# Shaping a helical minibinder against a SUKH-3 protein

The target was a SUKH-3 domain-containing protein from Flavobacteriaceae: MDDTKENFIHVLKDAGWHQGRNIKSKIEDNPLYKLFPKNVQNFFCEFGGLTLHVENKFEIMAIYINHFSNPKALEYYDSNTYRINDEIDLGKDDLTYYYSTLIGLQLYPVAGLIEHNTVLMDENGNFYIIDFIPQLIWISNNTFDALVKIVLGSSDISILNEHTLTWMAPVGKELNHILPLNPLFRENNPWG

The starting binder had 63 residues: SKKEILKEIIEAGKILREELYEKAGIDEYKRFVFGDDNKEIKEIAEKYKERIKELYDLYDKED

Predicted structure:
Amino acid sequence: MDDTKENFIHVLKDAGWHQGRNIKSKIEDNPLYKLFPKNVQNFFCEFGGLTLHVENKFEIMAIYINHFSNPKALEYYDSNTYRINDEIDLGKDDLTYYYSTLIGLQLYPVAGLIEHNTVLMDENGNFYIIDFIPQLIWISNNTFDALVKIVLGSSDISILNEHTLTWMAPVGKELNHILPLNPLFRENNPWG
Amino acid sequence: SKKEILKEIIEAGKILREELYEKAGIDEYKRFVFGDDNKEIKEIAEKYKERIKELYDLYDKED
Repeated sequence: MDDTKENFIHVLKDAGWHQGRNIKSKIEDNPLYKLFPKNVQNFFCEFGGLTLHVENKFEIMAIYINHFSNPKALEYYDSNTYRINDEIDLGKDDLTYYYSTLIGLQLYPVAGLIEHNTVLMDENGNFYIIDFIPQLIWISNNTFDALVKIVLGSSDISILNEHTLTWMAPVGKELNHILPLNPLFRENNPWG
Repeated sequence: SKKEILKEIIEAGKILREELYEKAGIDEYKRFVFGDDNKEIKEIAEKYKERIKELYDLYDKED
């Protein structure tokens, strides 16, 4: 347990992190930054621009505010509603729209993993992954805990069951967090 | 189009998850996703992962 935390801190420092890191002055004028909730802004201020390497998992996690490959991301987030304008072509970011719609809460990409895996946050400080198969995975409601789980791996996560619109709890545990799901958004799912 | 390919990717993922539910139970799948190696889950997942990779390759080539 303590070795895991020390290894994770080593990973962070190797990427350029230090306690008290704050790059707000470098990113606050980015138009996307201004549209993001405070929790997402704070995450980028502390961790933005870092690339984390995970040797045993061989995962690369890049944290950057303009993760979207589509220049129309600003227009998308400026609408600031669960009713995302589906006439905006977000390219590979269309999965963010799909899962935001399914859970009834806007998701914000905060990092990329290798091969179409995306790390996202919501306004409440929850962390998620959209993986490549794809599926939406809830990781944690705490930044440090989330980064440890993402970087080092964990089975203590919840997976969205897209057929029932329920969260599947970790093995042998009860779900003890409240996640947003809005049935009206399910009935209006643009993907079917 | 990219959106049509993404719909196929999502559908392939649903089929993978349905088979995992039926043959291995969802709890074993969760352990597989984040670092548990379950040979039976891995074999099922590998069957569908190749299809999904092909779809992502098509997605990346689409304008």

In the starting model, binder helix 1 lay against target Leu95, Tyr98 and Trp191 and the loop bearing Phe132, Ile133 and Pro134. Helix 2 reached the target's Ile157, Ile159, Met168 and Val171, while helix 3 met its His116 and Phe132.

Every structure and binding outcome here was computed, not measured. Each variant was compared with the reference, the best design up to that point.

## First contacts along the helices

The first variant was Gly13Leu+Lys53Trp. Binder Gly13 had grazed target Ile133 and Pro134, while Lys53 had no lasting partner. Predicted binding was severely impaired, and the variant could not be placed reliably on the target. Leucine may have crowded the loop where glycine left room, although the tryptophan could also have been responsible.

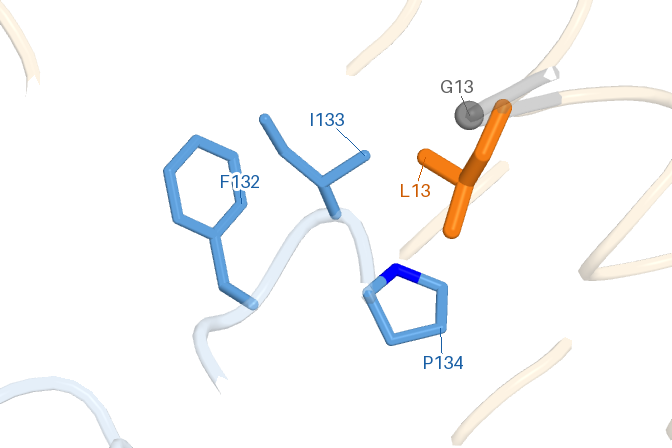
Gly13Leu near target Phe132, Ile133 and Pro134, with the old side chain gray, the new one orange and target residues blue. Dashes in these pictures mark polar contacts in a single prediction; the text counts only contacts that most of the models share.

Lys30Gly removed a binder side chain that lay against target Ile157, Ile159 and Met168, at a position hydrogen-bonded to the Ala169 backbone. The swap was expected to weaken the complex, and no dependable binding arrangement emerged. Lysine offers a long hydrocarbon stem and a polar tip, whereas glycine supplies neither and may also have destabilized the helix.

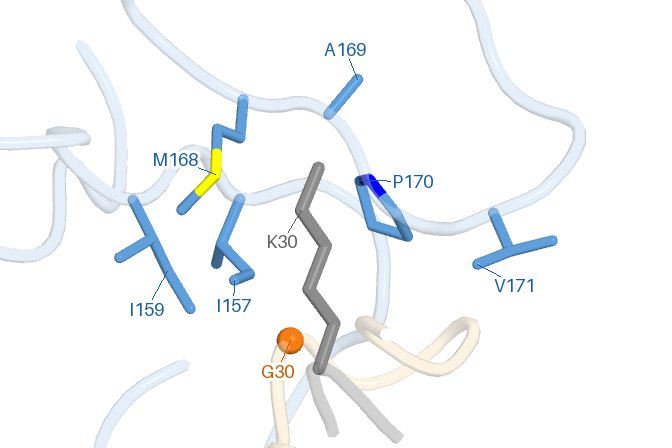
Lys30Gly beside target Ile157, Ile159, Met168 and Ala169.

Ile10Tyr changed a binder residue nestled among target Leu95, Tyr98 and Trp191. Built into the reference, it loosened modelled binding and left the binder's placement uncertain. This hydrophobic patch probably suited compact isoleucine better than a longer ring with a polar hydroxyl.

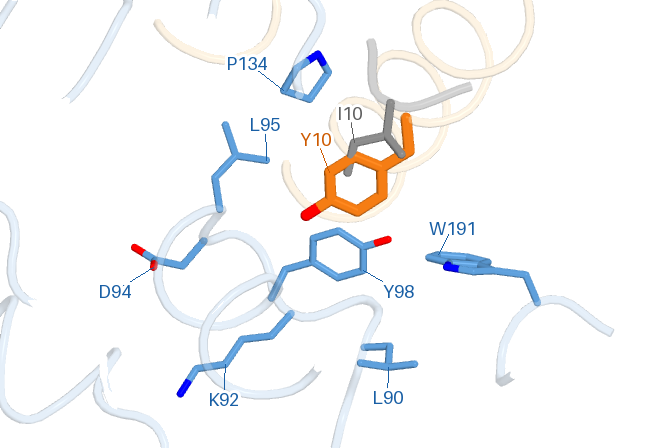
Ile10Tyr with target residues including Leu95, Tyr98 and Trp191.

## Around helix 2 and target Ile159

In Val33Leu+Ile41Leu, the original Val33 had only brushed target Asp131, Gln135 and Ile137, and binder Ile41 made no consistent contact. With both swaps in, the design ended up a much stronger predicted binder and became the reference. Leu33 rested against target Ile159, while Leu41 remained without a partner. Leucine's longer reach and greater preference for helices may have helped, but neither swap was tested alone.

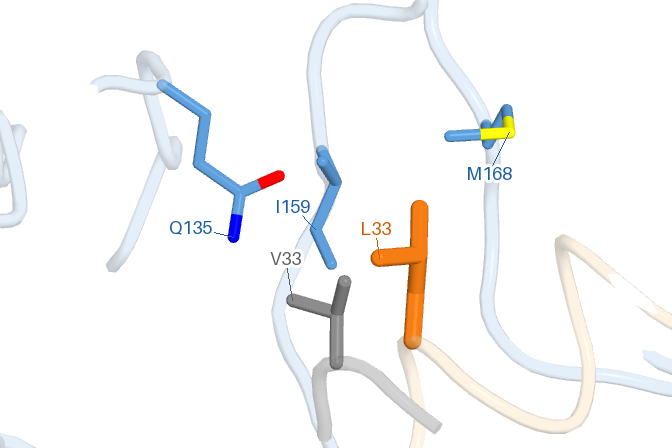
Val33Leu near target Gln135, Ile159 and Met168, with the old binder overlaid on the new pose.

Lys30Val+Tyr56Gln altered two helices. Binder Lys30 now touched target Met168 and Val171 and bonded to the Ala169 backbone, while binder Tyr56 leaned on target His116 and Phe132 and bonded to the latter's backbone. The computed verdict was much worse binding. Val30 kept only target Val171. Gln56 retained His116 and the backbone bond but lost the packing against Phe132, and binder Tyr59 gained a bond to the target's Asp93 backbone. Reduced nonpolar contact at either swapped position could explain the decline, as could the lost Ala169 bond.

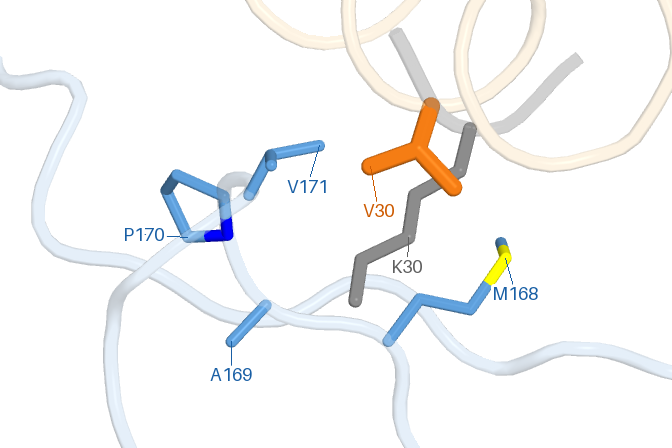
Lys30Val beside target Met168, Ala169, Pro170 and Val171.

Gly13Ser+Phe34Arg replaced the binder glycine next to target Ile133 and Pro134, along with a ring seated on target Ile157, Ile159, Met168, Ala169 and Pro170. In predicted binding, this variant was greatly impaired, with no trustworthy model of the complex. Charged arginine was probably a poor match for that oily surface, though serine may also have crowded position 13.

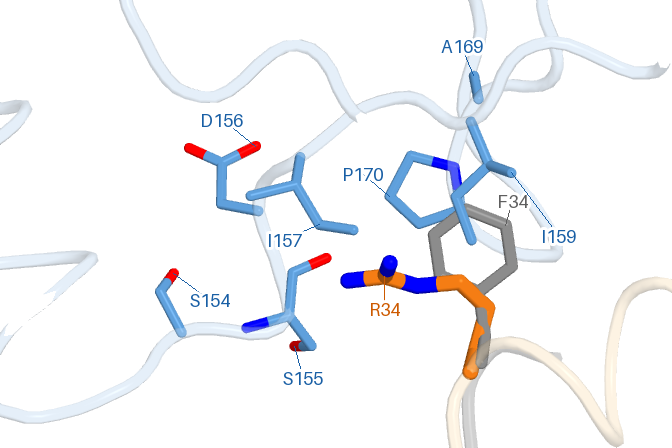
Phe34Arg near target Ile157, Ile159, Ala169 and Pro170, with the variant overlaid on the earlier design's pose.

## The margins of helices 1 and 2

Lys14Phe+Ile15Glu changed two binder residues that lacked regular contact with the target. The pair was expected to strengthen the complex and was carried forward. Phe14 reached target Glu162, His163 and Trp191, and binder Phe34 picked up target Ser158, while Glu15 stayed unengaged. The new ring plausibly widened the interface, and glutamate may have suited an exposed position, but their contributions were not separated.

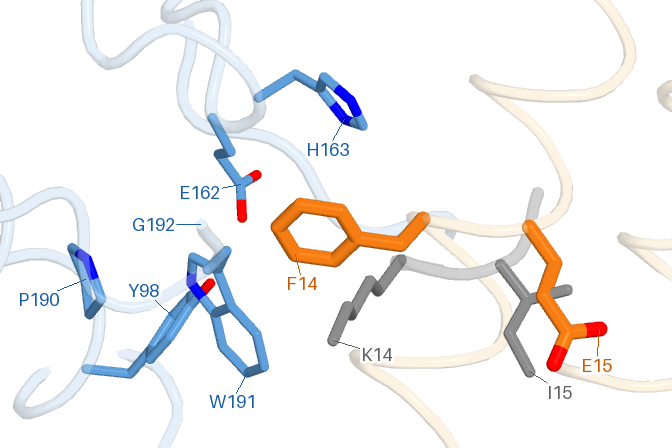
Lys14Phe+Ile15Glu with target residues including Glu162, His163 and Trp191.

Ile26Glu replaced another binder residue with no persistent target partner. Introduced into the reference, it tightened predicted binding and was kept. Glu26 found no partner either, so contacts did not explain the gain. Exchanging a hydrophobic side chain for a charged one may have favored the binder's own fold.

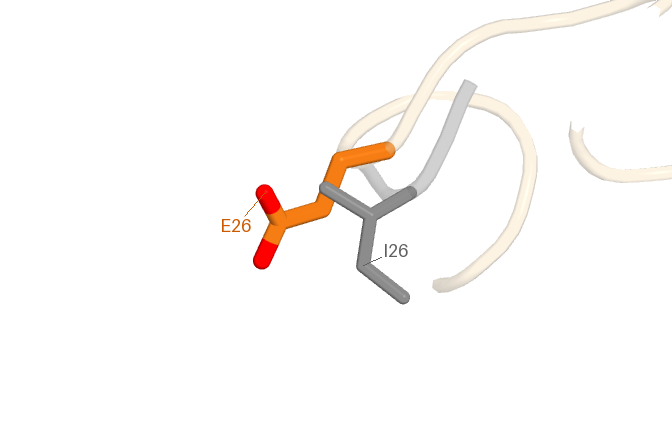
Ile26Glu, with no target residue near enough to draw.

## The target's Phe132–Pro134 loop and Val171

Ile9Phe enlarged a binder residue that rested on target Pro134. With phenylalanine swapped in, the design came out a far weaker binder in the prediction. The ring merely skimmed target Ile133 and Pro134. Binder Ile10 also lost target Trp191, and binder Lys49 lost target Ile133, suggesting that the extra bulk disturbed the fit well beyond its own position.

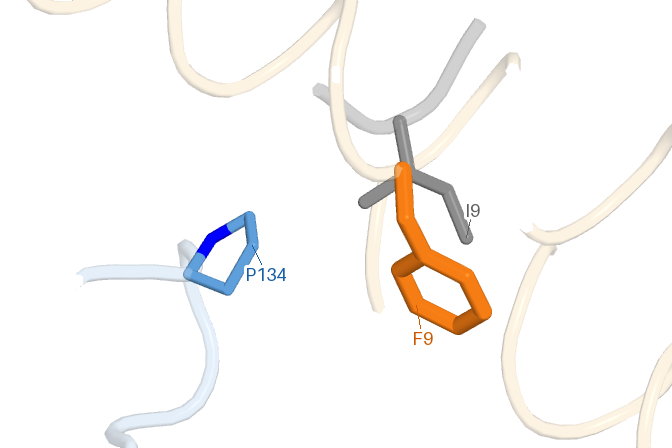
Ile9Phe beside target Pro134.

Lys7Arg+Tyr56Phe changed a binder lysine touching target Trp191 and a tyrosine that met target Leu95, His116 and Phe132, bonding to the Phe132 backbone. The modelled verdict was roughly steady binding, so the reference stood. Arg7 lost Trp191, and Phe56 kept the packing without the hydrogen bond. Binder Arg17 gained a bond to target His163. Set beside the glutamine variant, this suggested that the ring at position 56 mattered more than the bond, although both variants carried a second swap.

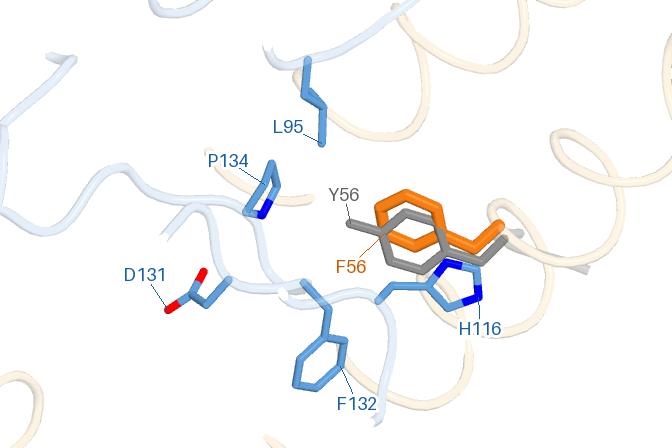
Tyr56Phe with target residues including Leu95, His116 and Phe132.

Arg31Lys shortened a binder side chain lying against target Val171. Computed binding was essentially unchanged, and the swap was not kept. Lys31 scarcely reached Val171. Binder Lys30 lost its bond to target Ala169 and binder Phe34 lost target Ser158, while binder Arg17 gained a bond to target His163. These changes may have been minor or may have offset one another.

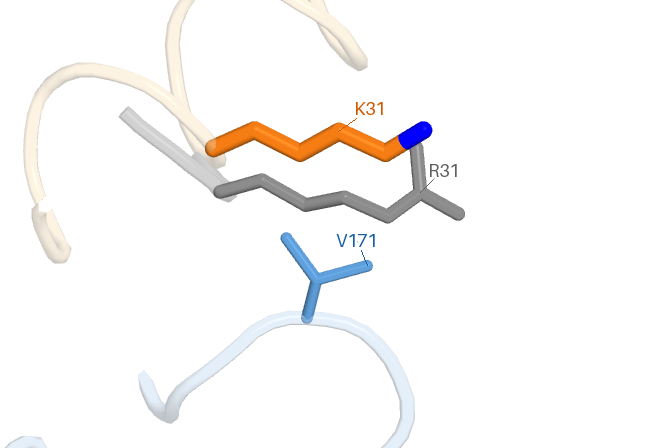
Arg31Lys beside target Val171.

Glu18Lys+Lys53Glu reversed two binder charges, at positions that touched target His163 and Phe132, respectively. The complex was expected to remain about as strong, and the reference was retained. Lys18 made only glancing contact with His163, while Glu53 still lay against Phe132. That contact probably relied on the side chain's carbon stem more than its charge.

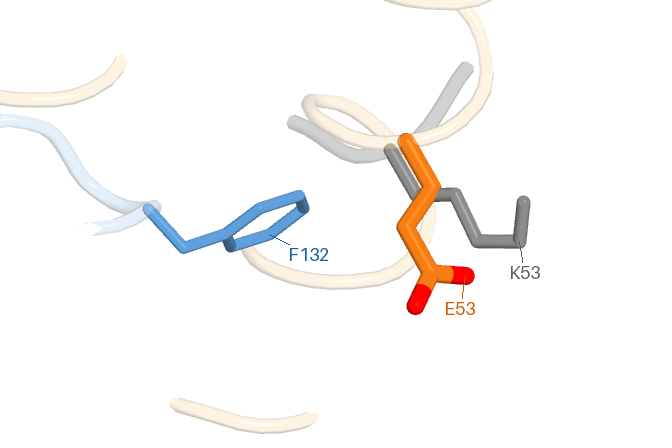
Lys53Glu beside target Phe132.

## From target Ile157 back to Pro134

Arg31Asp+Phe34Leu replaced the binder arginine on target Val171 and the ring spanning target Ile157 to Ile159 and Met168 to Pro170. Engineered into the reference, the pair sharply loosened predicted binding. Asp31 hardly met Val171, and Leu34 touched only target Ser155 and Val171. Binder Tyr21 gained contacts with target Asn161, His163 and Met168. Losing the broad ring was a likely cause, though aspartate, a poor helix former, may have contributed.

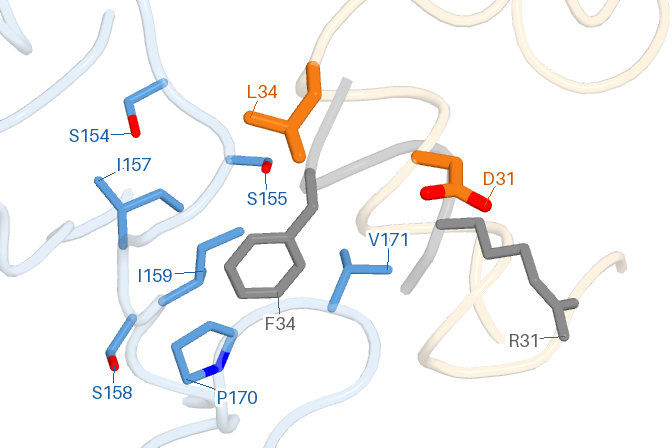
Arg31Asp+Phe34Leu with target residues including Ser155, Ile157, Ile159 and Val171.

Arg17Leu+Leu33Pro came next. Binder Arg17 had formed a salt bridge with target Glu162 and a hydrogen bond to the Pro134 backbone, while binder Leu33 by now only brushed target Gln135, Ile159 and Met168. These swaps yielded a far weaker predicted binder, which shifted on the target. Leu17 grazed target Ile133 and Gln135, and Pro33 grazed target Gly153. Binder Glu18 lost target His163 and binder Phe34 lost target Ile157 and Ser158, although binder Lys49 gained a salt bridge to target Glu115. Leucine cannot make arginine's polar links, and proline may have distorted helix 2, so either could have been responsible.

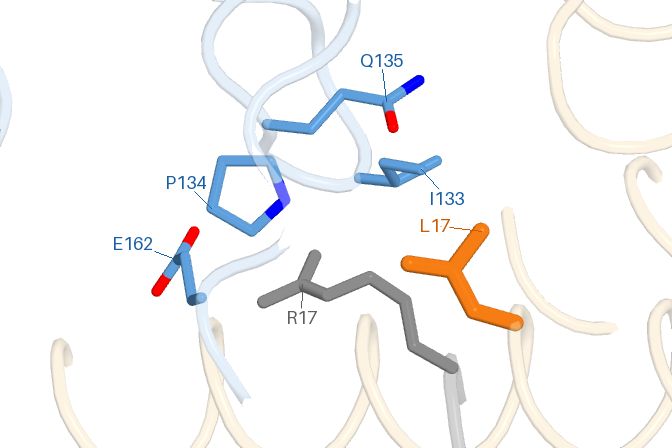
Arg17Leu near target Ile133, Pro134, Gln135 and Glu162.

Gly13Tyr changed only the binder glycine that sat lightly against target Ile133 and Pro134. The predicted verdict was greatly worsened binding, with no reliable placement of the binder. This single swap supported the inference that helix 1 passed too close to the loop to accommodate a large side chain there.

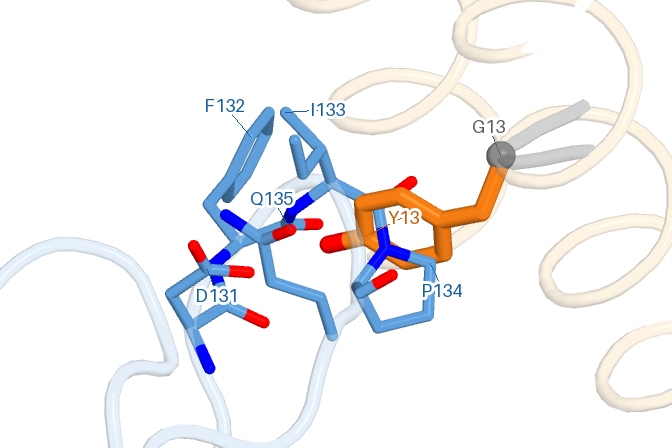
Gly13Tyr near target Asp131 through Gln135, with the variant overlaid on the earlier design's pose.

## The whole interface

The best design carried Lys14Phe+Ile15Glu+Ile26Glu+Val33Leu+Ile41Leu. It was predicted to bind far better than the start, and its interface was modelled with confidence.

Its sequence was: SKKEILKEIIEAGFELREELYEKAGEDEYKRFLFGDDNKELKEIAEKYKERIKELYDLYDKED

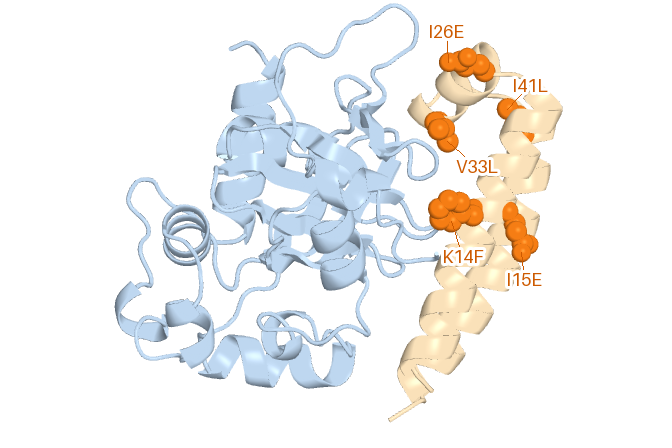
The final complex, with the target pale blue, the binder pale orange and side chains that differ from the start as orange spheres.

On binder helix 1, the predictions favored compact isoleucines at positions 9 and 10, glycine at 13 beside the target's Pro134, and arginine at 17 to link that backbone with target Glu162. Phenylalanine at 14, reaching target His163 and Trp191, was favored together with Glu15. On helix 2, they favored a long lysine at 30 for the target's Ala169 backbone and an aromatic ring at 34 for the hydrophobic surface around its Ile159, along with Leu33 in combination with Leu41 on helix 3. That third helix did best with an aromatic ring at 56 against target Phe132.

Glutamate was preferred at binder position 26, away from direct contact, and positions 7, 18, 31 and 53 each tolerated a different charged residue. The predictions argued against extra bulk at 9, 10 and 13 and against shortening Lys30. On the less direct evidence of paired swaps, they also argued against placing proline in helix 2 or giving up Arg17 or the rings at 34 and 56.